Interviewer: The target is a transcription regulation protein from Bacillus, with this sequence: MKKVLSDREKEVAVLIARGLKDVEIARELFISRRRVGELVASIKRKLEIHSRVQIGIAAYFLGLITFEFNFNHGNHEGVAMINS

The starting nanobody is: QVQLQESGGGLVQPGGSLRLSCAASGFTISSYTMNWVRQAPEKGLEWVSAISFISGSTYYKDSVKGRFTVSRDNAKNTLYLQMNSLKPEDAAQYYCAKRDVTPFGATEYRGQGTQVTVSS

A model of the two together, with the target as the first chain:
Amino acid sequence: MKKVLSDREKEVAVLIARGLKDVEIARELFISRRRVGELVASIKRKLEIHSRVQIGIAAYFLGLITFEFNFNHGNHEGVAMINS
Amino acid sequence: QVQLQESGGGLVQPGGSLRLSCAASGFTISSYTMNWVRQAPEKGLEWVSAISFISGSTYYKDSVKGRFTVSRDNAKNTLYLQMNSLKPEDAAQYYCAKRDVTPFGATEYRGQGTQVTVSS
Repeated sequence: MKKVLSDREKEVAVLIARGLKDVEIARELFISRRRVGELVASIKRKLEIHSRVQIGIAAYFLGLITFEFNFNHGNHEGVAMINS
Repeated sequence: QVQLQESGGGLVQPGGSLRLSCAASGFTISSYTMNWVRQAPEKGLEWVSAISFISGSTYYKDSVKGRFTVSRDNAKNTLYLQMNSLKPEDAAQYYCAKRDVTPFGATEYRGQGTQVTVSS
């Protein structure tokens, strides 16, 4: 198993998955943009990944995010809940 | 639907204490950074305190550091603000706030607020 993300790293990963840019993450977490960059680099190192998209995917894989969407013209009318 | 309901305000003497509560429904408070803000009659909306959603790290406006403590009870879905050593300048309508920032925009939700009055 790779290193576990810290609580701050989990917060950054969730906010990346929600689509926030580094400056918005910095504001949301009350830290500097430089500190956000350090946390992003640490996430990438711990998870052995290279892209921001992969951080968002990792947040989902680790069960840190949920979302709802409706299928209108697909095969399902329900709400897909992935995690709370 | 998202709802926030503040309570616990009242009249206290300088140096007194109050504990504010913010009951949340329609969302889980441990999924968002939660904030306390306040508004006095001659001032705009002023940020007071925040608590980060996973880490629980707390942040305070300089003028309230050491006197105010933000906390939450995730099982009750409730945010708290313990206010000690209250000063006349702390008198205001206090709100808890959730700011939801997504690629589709930013939305801020607040309750109706609770009044804190500090006078001799």

Designer: Every structure and every change in binding described here is a prediction, with no measurement behind it.

Interviewer: The first candidate is F53G, numbering sequentially along the chain. What does the binder's Phe53 touch?

Designer: It sits in CDR2, against the target's helical residues Glu11, Val14 and Leu15. Glycine is predicted to weaken binding, so the starting design remains the parent sequence, the one that receives further mutations. No reliable pose emerges, probably because removing the ring leaves a largely hydrophobic patch uncovered.

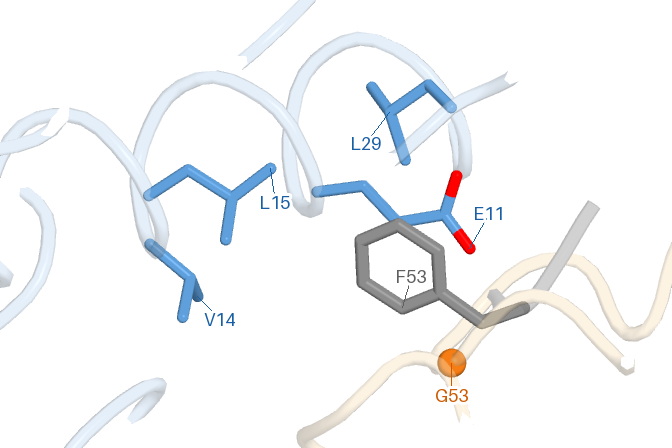
F53G is shown with the old side chain in gray, the new residue in orange, and target Glu11, Val14, Leu15 and Leu29 in blue. Throughout, dashed lines are the polar contacts of just the one model drawn; the text counts only contacts that most of the models share.

Interviewer: What about V101Y, in CDR3?

Designer: Val101 rests against the target's Leu20. Tyrosine is predicted to strengthen binding, and this candidate becomes the parent sequence. Tyr101 keeps Leu20, reaches target Glu24 and Glu28, and hydrogen-bonds to Glu28. The larger surface and the polar hydroxyl seem to outweigh a lost contact between binder Pro103 and target Gly19.

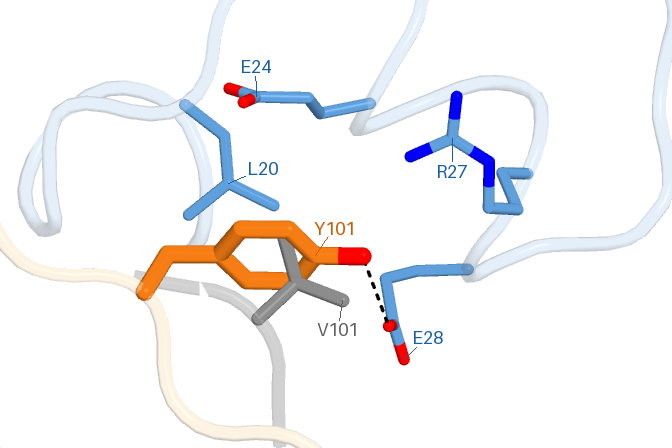
V101Y appears beside target Leu20, Glu24, Arg27 and Glu28.

Interviewer: How does S31W fare together with Y101H?

Designer: Ser31, in CDR1, touches target Ile82 and makes a backbone hydrogen bond to Arg18, while Tyr101 has the contacts just described. The pair is expected to hurt badly and is not kept. The binder cannot be placed with confidence, and the two mutations' effects cannot be separated.

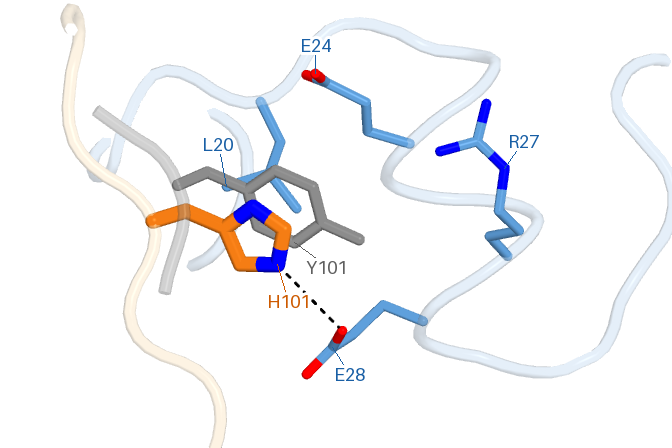
Y101H is drawn with target Leu20, Glu24, Arg27 and Glu28.

Interviewer: And S31V, T33D, F53R and Y101L at once?

Designer: Thr33, in CDR1, hydrogen-bonds to the backbone of target Glu28. Ser31 and Tyr101 sit as before, and Phe53 in this parent also touches target Ile82 and makes a backbone hydrogen bond to Glu11. The set is computed to be strongly unfavorable, with no dependable pose. Arginine on a hydrophobic patch and aspartate near a glutamate are both plausible causes.

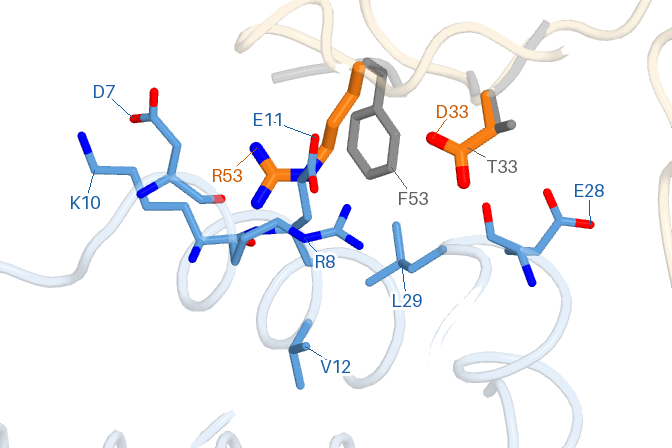
F53R and T33D are laid onto the parent's pose, among target residues including Glu11, Glu28 and Leu29.

Interviewer: What happens with M34I and Y101D?

Designer: Met34, in CDR1, has no steady contact with the target, whereas Tyr101 spans its Leu20, Glu24 and Glu28. This candidate is predicted to impair binding severely. Ile34 likewise makes no steady contact, Asp101 retains only Leu20, and binder Arg99 loses its salt bridge to Glu28. A short acid probably suits these target glutamates poorly, though Ile34 may contribute.

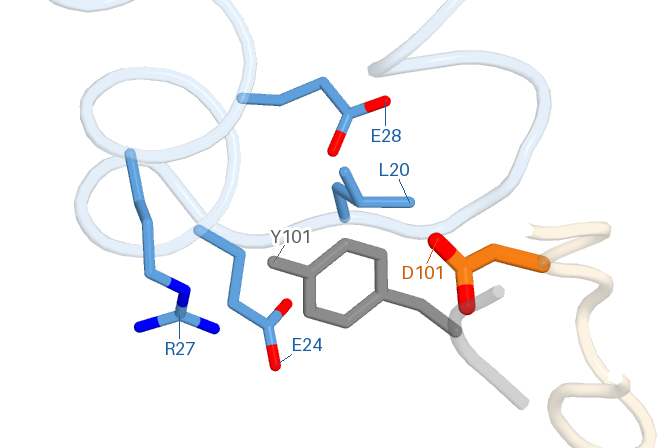
Y101D is shown near target Leu20, Glu24, Arg27 and Glu28.

Interviewer: How about S31M with F53N?

Designer: Both original residues touch target Ile82; Ser31 also bonds to Arg18, and Phe53 covers Glu11, Val14 and Leu15. Binding is predicted to weaken sharply, and the pose is uncertain. A small polar amide is probably a poor substitute for the ring, although methionine's share is unknown.

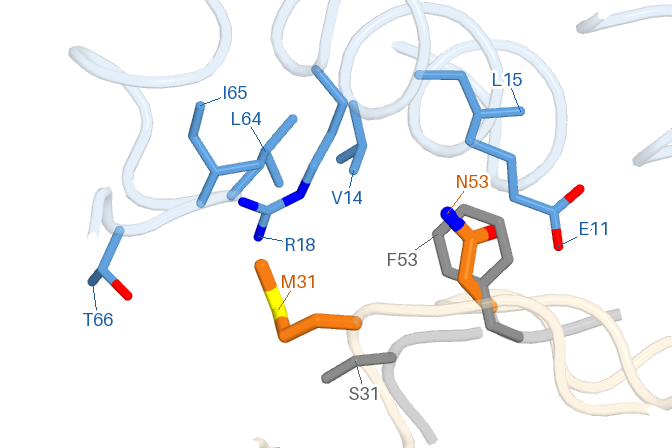
F53N and S31M appear with target residues including Glu11, Val14, Leu15 and Arg18.

Interviewer: What do S55N and Y101W do?

Designer: Ser55, in CDR2, hydrogen-bonds to target Glu11 through both backbone and side chain, and Tyr101 bonds to target Glu28. Together the mutations are expected to hurt a great deal, leaving no trustworthy pose. Each swaps a hydroxyl-bearing residue for a larger one, so either could disturb the fit.

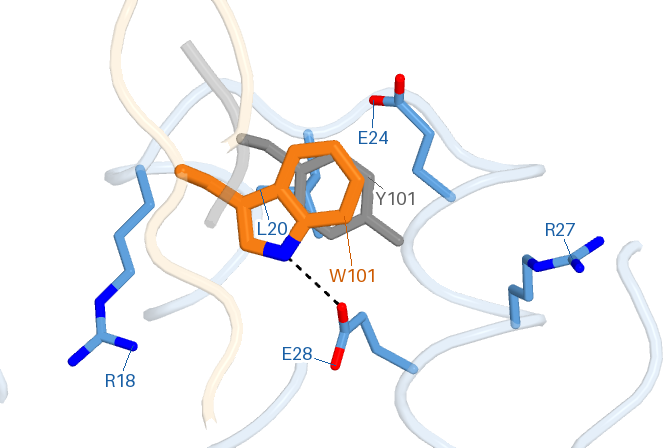
Y101W is drawn among target Arg18, Leu20, Glu24, Arg27 and Glu28.

Interviewer: And Y32F with Y101K?

Designer: Tyr32, in CDR1, lies against target Arg18, and Tyr101 against Leu20 and the two glutamates. The result is computed to be highly unfavorable. Phe32 still meets Arg18, but Lys101 holds only Leu20. Binder Thr33 gains packing against Glu28, while the Arg99 salt bridge disappears and Ser31 and Phe53 leave target Ile82. Positive charge at position 101 apparently does not replace tyrosine's fit, though Y32F could also matter.

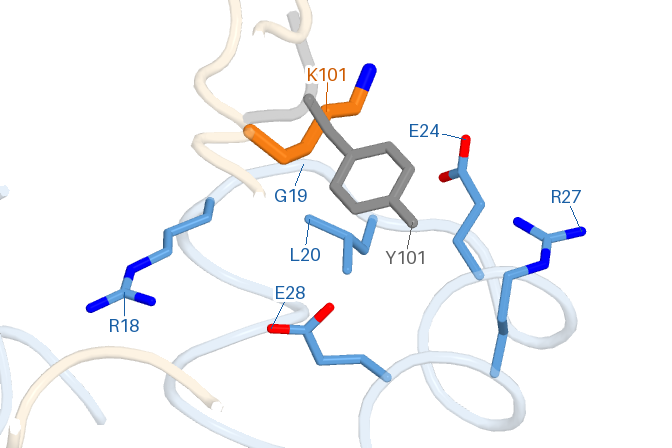
Y101K appears with target residues including Leu20, Glu24 and Glu28.

Interviewer: What is the prediction for F53Y and Y101R?

Designer: Phe53 covers the target's patch around Val14 and Leu15, and Tyr101 the one around Leu20. These mutations are predicted to impair binding greatly. With no credible pose, I cannot tell whether the added hydroxyl, the arginine or both are responsible.

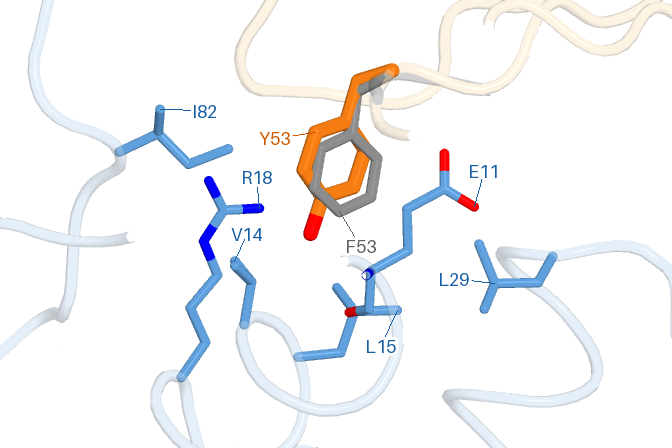
F53Y is laid onto the parent's pose, near target residues including Val14, Leu15 and Ile82.

Interviewer: How does the combination S31D, T33H, I54N and Y59L turn out?

Designer: Ser31 and Thr33 bond to target Arg18 and Glu28. In CDR2, Ile54 lies along target Asp7, Lys10 and Glu11, with a backbone bond to Glu11. Tyr59 touches target Phe30 and hydrogen-bonds to Arg8 and the Leu29 backbone. The combination is expected to hurt severely. Its placement is unresolved, perhaps because so many contacts change together.

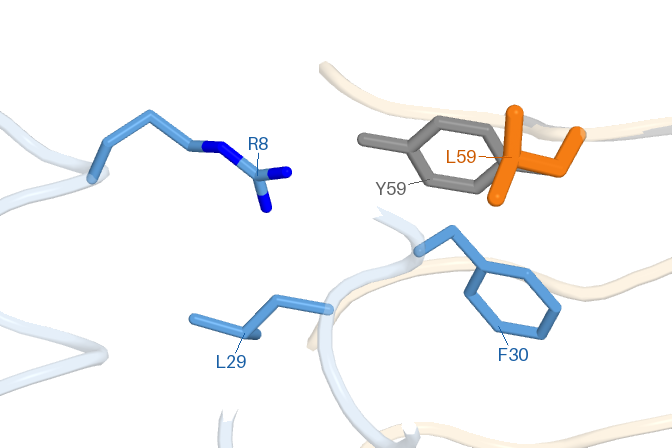
Y59L is overlaid on the parent's pose beside target Arg8, Leu29 and Phe30.

Interviewer: What about T33L alone?

Designer: Thr33 offers its hydroxyl to the backbone of target Glu28. Leucine is computed to be unfavorable. It packs against target Glu28 and Phe30 but cannot make that bond, and binder Phe53 loses its Ile82 contact and its backbone bond to Glu11. The added hydrophobic contact seems not to repay those losses.

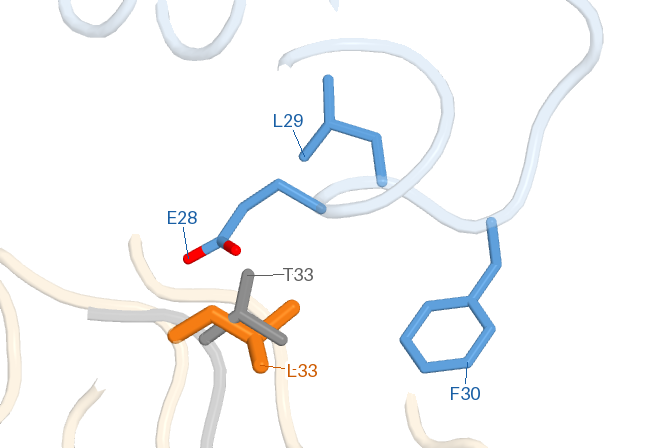
T33L is shown with target Glu28, Leu29 and Phe30.

Interviewer: And Y59W?

Designer: Tyr59 bonds to target Arg8 and Leu29 and leans on Phe30. Tryptophan is predicted to leave binding about the same, so the parent sequence keeps tyrosine. Trp59 packs against Leu29 and Phe30 without those bonds, binder Ser57 picks up a hydrogen bond to Arg8, and Ser31 and Phe53 lose target Ile82. The gains and losses may simply cancel.

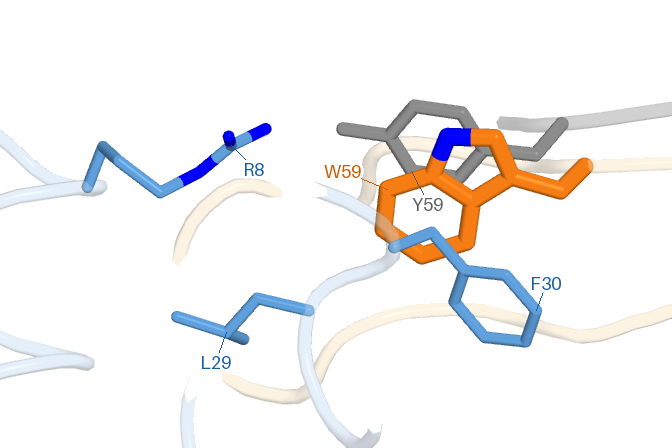
Y59W appears next to target Arg8, Leu29 and Phe30.

Interviewer: What does F53E do?

Designer: Phe53 contacts target Glu11, Val14, Leu15 and Ile82. Glutamate is predicted to weaken binding drastically, and no convincing pose results. The likely problem is a negative charge placed against hydrophobic side chains and beside another acid.

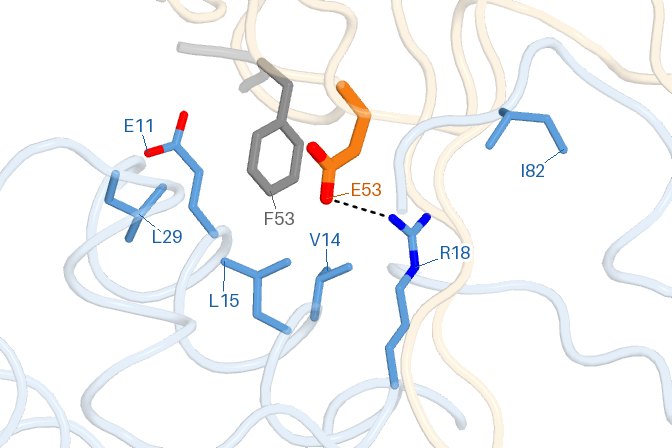
F53E is drawn with target residues including Glu11, Val14, Leu15 and Ile82.

Interviewer: How does S55N behave by itself?

Designer: Ser55 holds target Glu11 through backbone and hydroxyl. Even with Tyr101 in place, asparagine is computed to be very unfavorable. There is no reliable pose to explain why, but the longer amide may not fit so close to the target's helix.

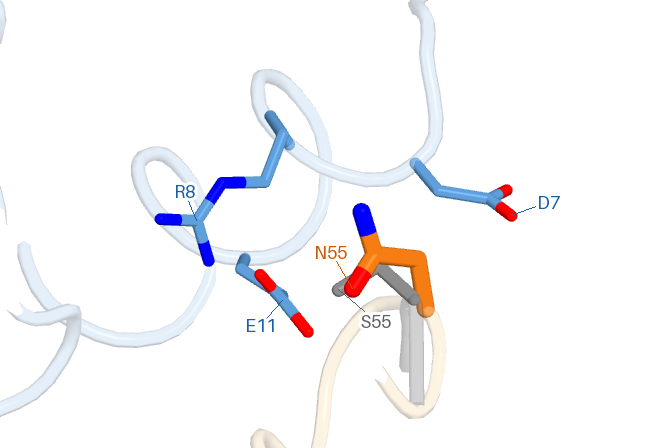
S55N is laid onto the parent's pose by target Asp7, Arg8 and Glu11.

Interviewer: What about S30M, S31G, S52T and S55G?

Designer: In CDR1, Ser30 only grazes target Ile82, while Ser31 touches it and bonds to Arg18. In CDR2, Ser52 and Ser55 both bond to target Glu11. The set is predicted to improve binding, and all four join Tyr101 in the parent sequence.

Met30 lies against target Ile82, Asn83 and Ser84. Thr52 keeps the Glu11 bond and adds Leu29, both glycines preserve their backbone bonds, and binder Arg99 now touches target Arg27. Extra packing probably helps, but no single mutation can take the credit.

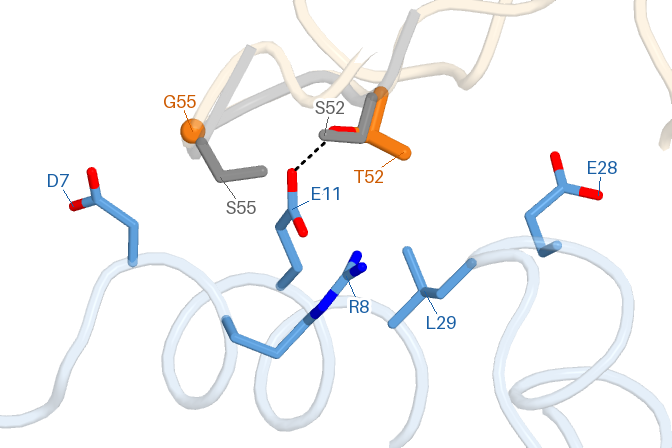
S52T and S55G are shown with target Asp7, Arg8, Glu11, Glu28 and Leu29.

Interviewer: And M30H with G55T?

Designer: Met30 covers the target's Ile82 through Ser84, and Gly55 makes only its backbone bond to Glu11. This pair is expected to help and is carried forward. His30 touches just Ser84, while Thr55 keeps the backbone bond, adds a side-chain bond to Glu11, and packs against Asp7, Arg8 and Glu11. The contacts suggest that a compact hydroxyl residue suits this spot, though its effect is not isolated.

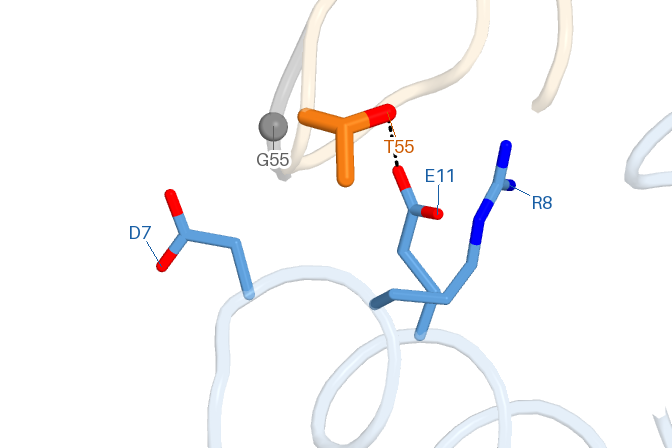
G55T appears beside target Asp7, Arg8 and Glu11.

Interviewer: How do A50L, S57D, Y59K and Y101H fare?

Designer: In CDR2, Ala50 and Tyr59 touch target Phe30, Tyr59 bonds to Arg8, and Ser57 brushes Arg8. Tyr101 still spans target Leu20, Glu24 and Glu28. The candidate is predicted to impair binding and is set aside.

Asp57 forms a salt bridge with Arg8, but Lys59 keeps only Phe30, Leu50 hardly reaches Glu28 or Phe30, and His101 retains only Leu20 and Glu24. Binder Thr33 trades its Glu28 bond for packing, and Arg99 loses its salt bridge. The lost polar contacts around Glu28 may outweigh the new one.

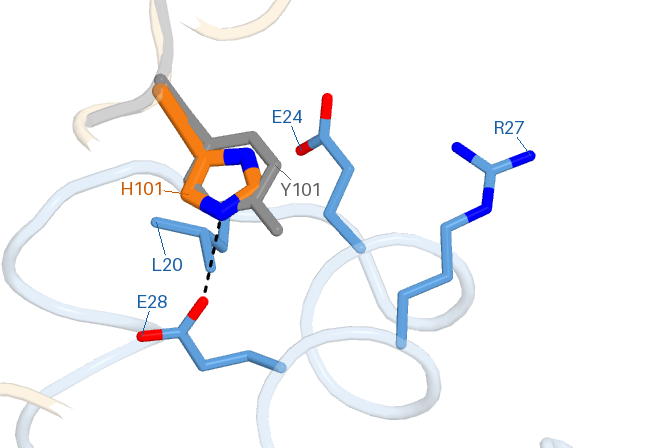
Y101H is shown among target Leu20, Glu24, Arg27 and Glu28.

Interviewer: What happens with T33D and S57E?

Designer: Thr33 bonds to the backbone of target Glu28, and Ser57 lies just within reach of target Arg8. The pair is computed to be strongly unfavorable, without a well-defined pose. A charged aspartate cannot donate a hydrogen bond as threonine can and may repel Glu28, though S57E could share the blame.

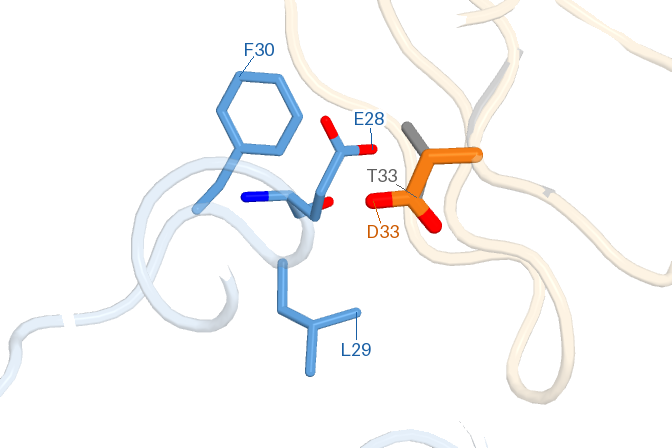
T33D is overlaid on the parent's pose near target Glu28, Leu29 and Phe30.

Interviewer: Which candidate ranks highest overall?

Designer: The one carrying S30H, S31G, S52T, S55T and V101Y relative to the start. Together these are predicted to strengthen binding greatly, and the interface is modelled with confidence. Its sequence is: QVQLQESGGGLVQPGGSLRLSCAASGFTIHGYTMNWVRQAPEKGLEWVSAITFITGSTYYKDSVKGRFTVSRDNAKNTLYLQMNSLKPEDAAQYYCAKRDYTPFGATEYRGQGTQVTVSS

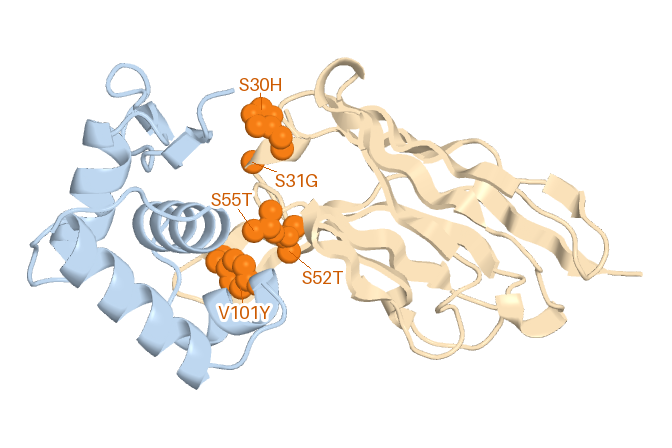
The whole final complex shows the target in pale blue, the binder in pale orange, and side chains that differ from the start as orange spheres.

Interviewer: So what does this target want from a binder?

Designer: The predictions favor hydrogen bonds around two target glutamates, each with an aromatic ring alongside. At Glu11, binder positions 52 to 55 supply the bonds, with compact threonines at 52 and 55, Ile54 along the helix, and Phe53 covering target Val14, Leu15 and Ile82. At Glu28, the binder offers Thr33's hydroxyl, Arg99's positive charge and Tyr101, whose ring also covers target Leu20.

Around these, binder Gly31 and Tyr32 meet target Arg18, while framework Trp47 joins Ala50 and Tyr59 against target Phe30. Position 59 accepts tryptophan about as well as tyrosine.

Single mutations argue against glycine or glutamate at 53, asparagine at 55 and leucine at 33. Aspartate at 33 and replacements for Tyr101 also look best avoided, though that evidence comes mostly from combinations. Overall, the predictions favor added packing that leaves the bonds to both glutamates intact.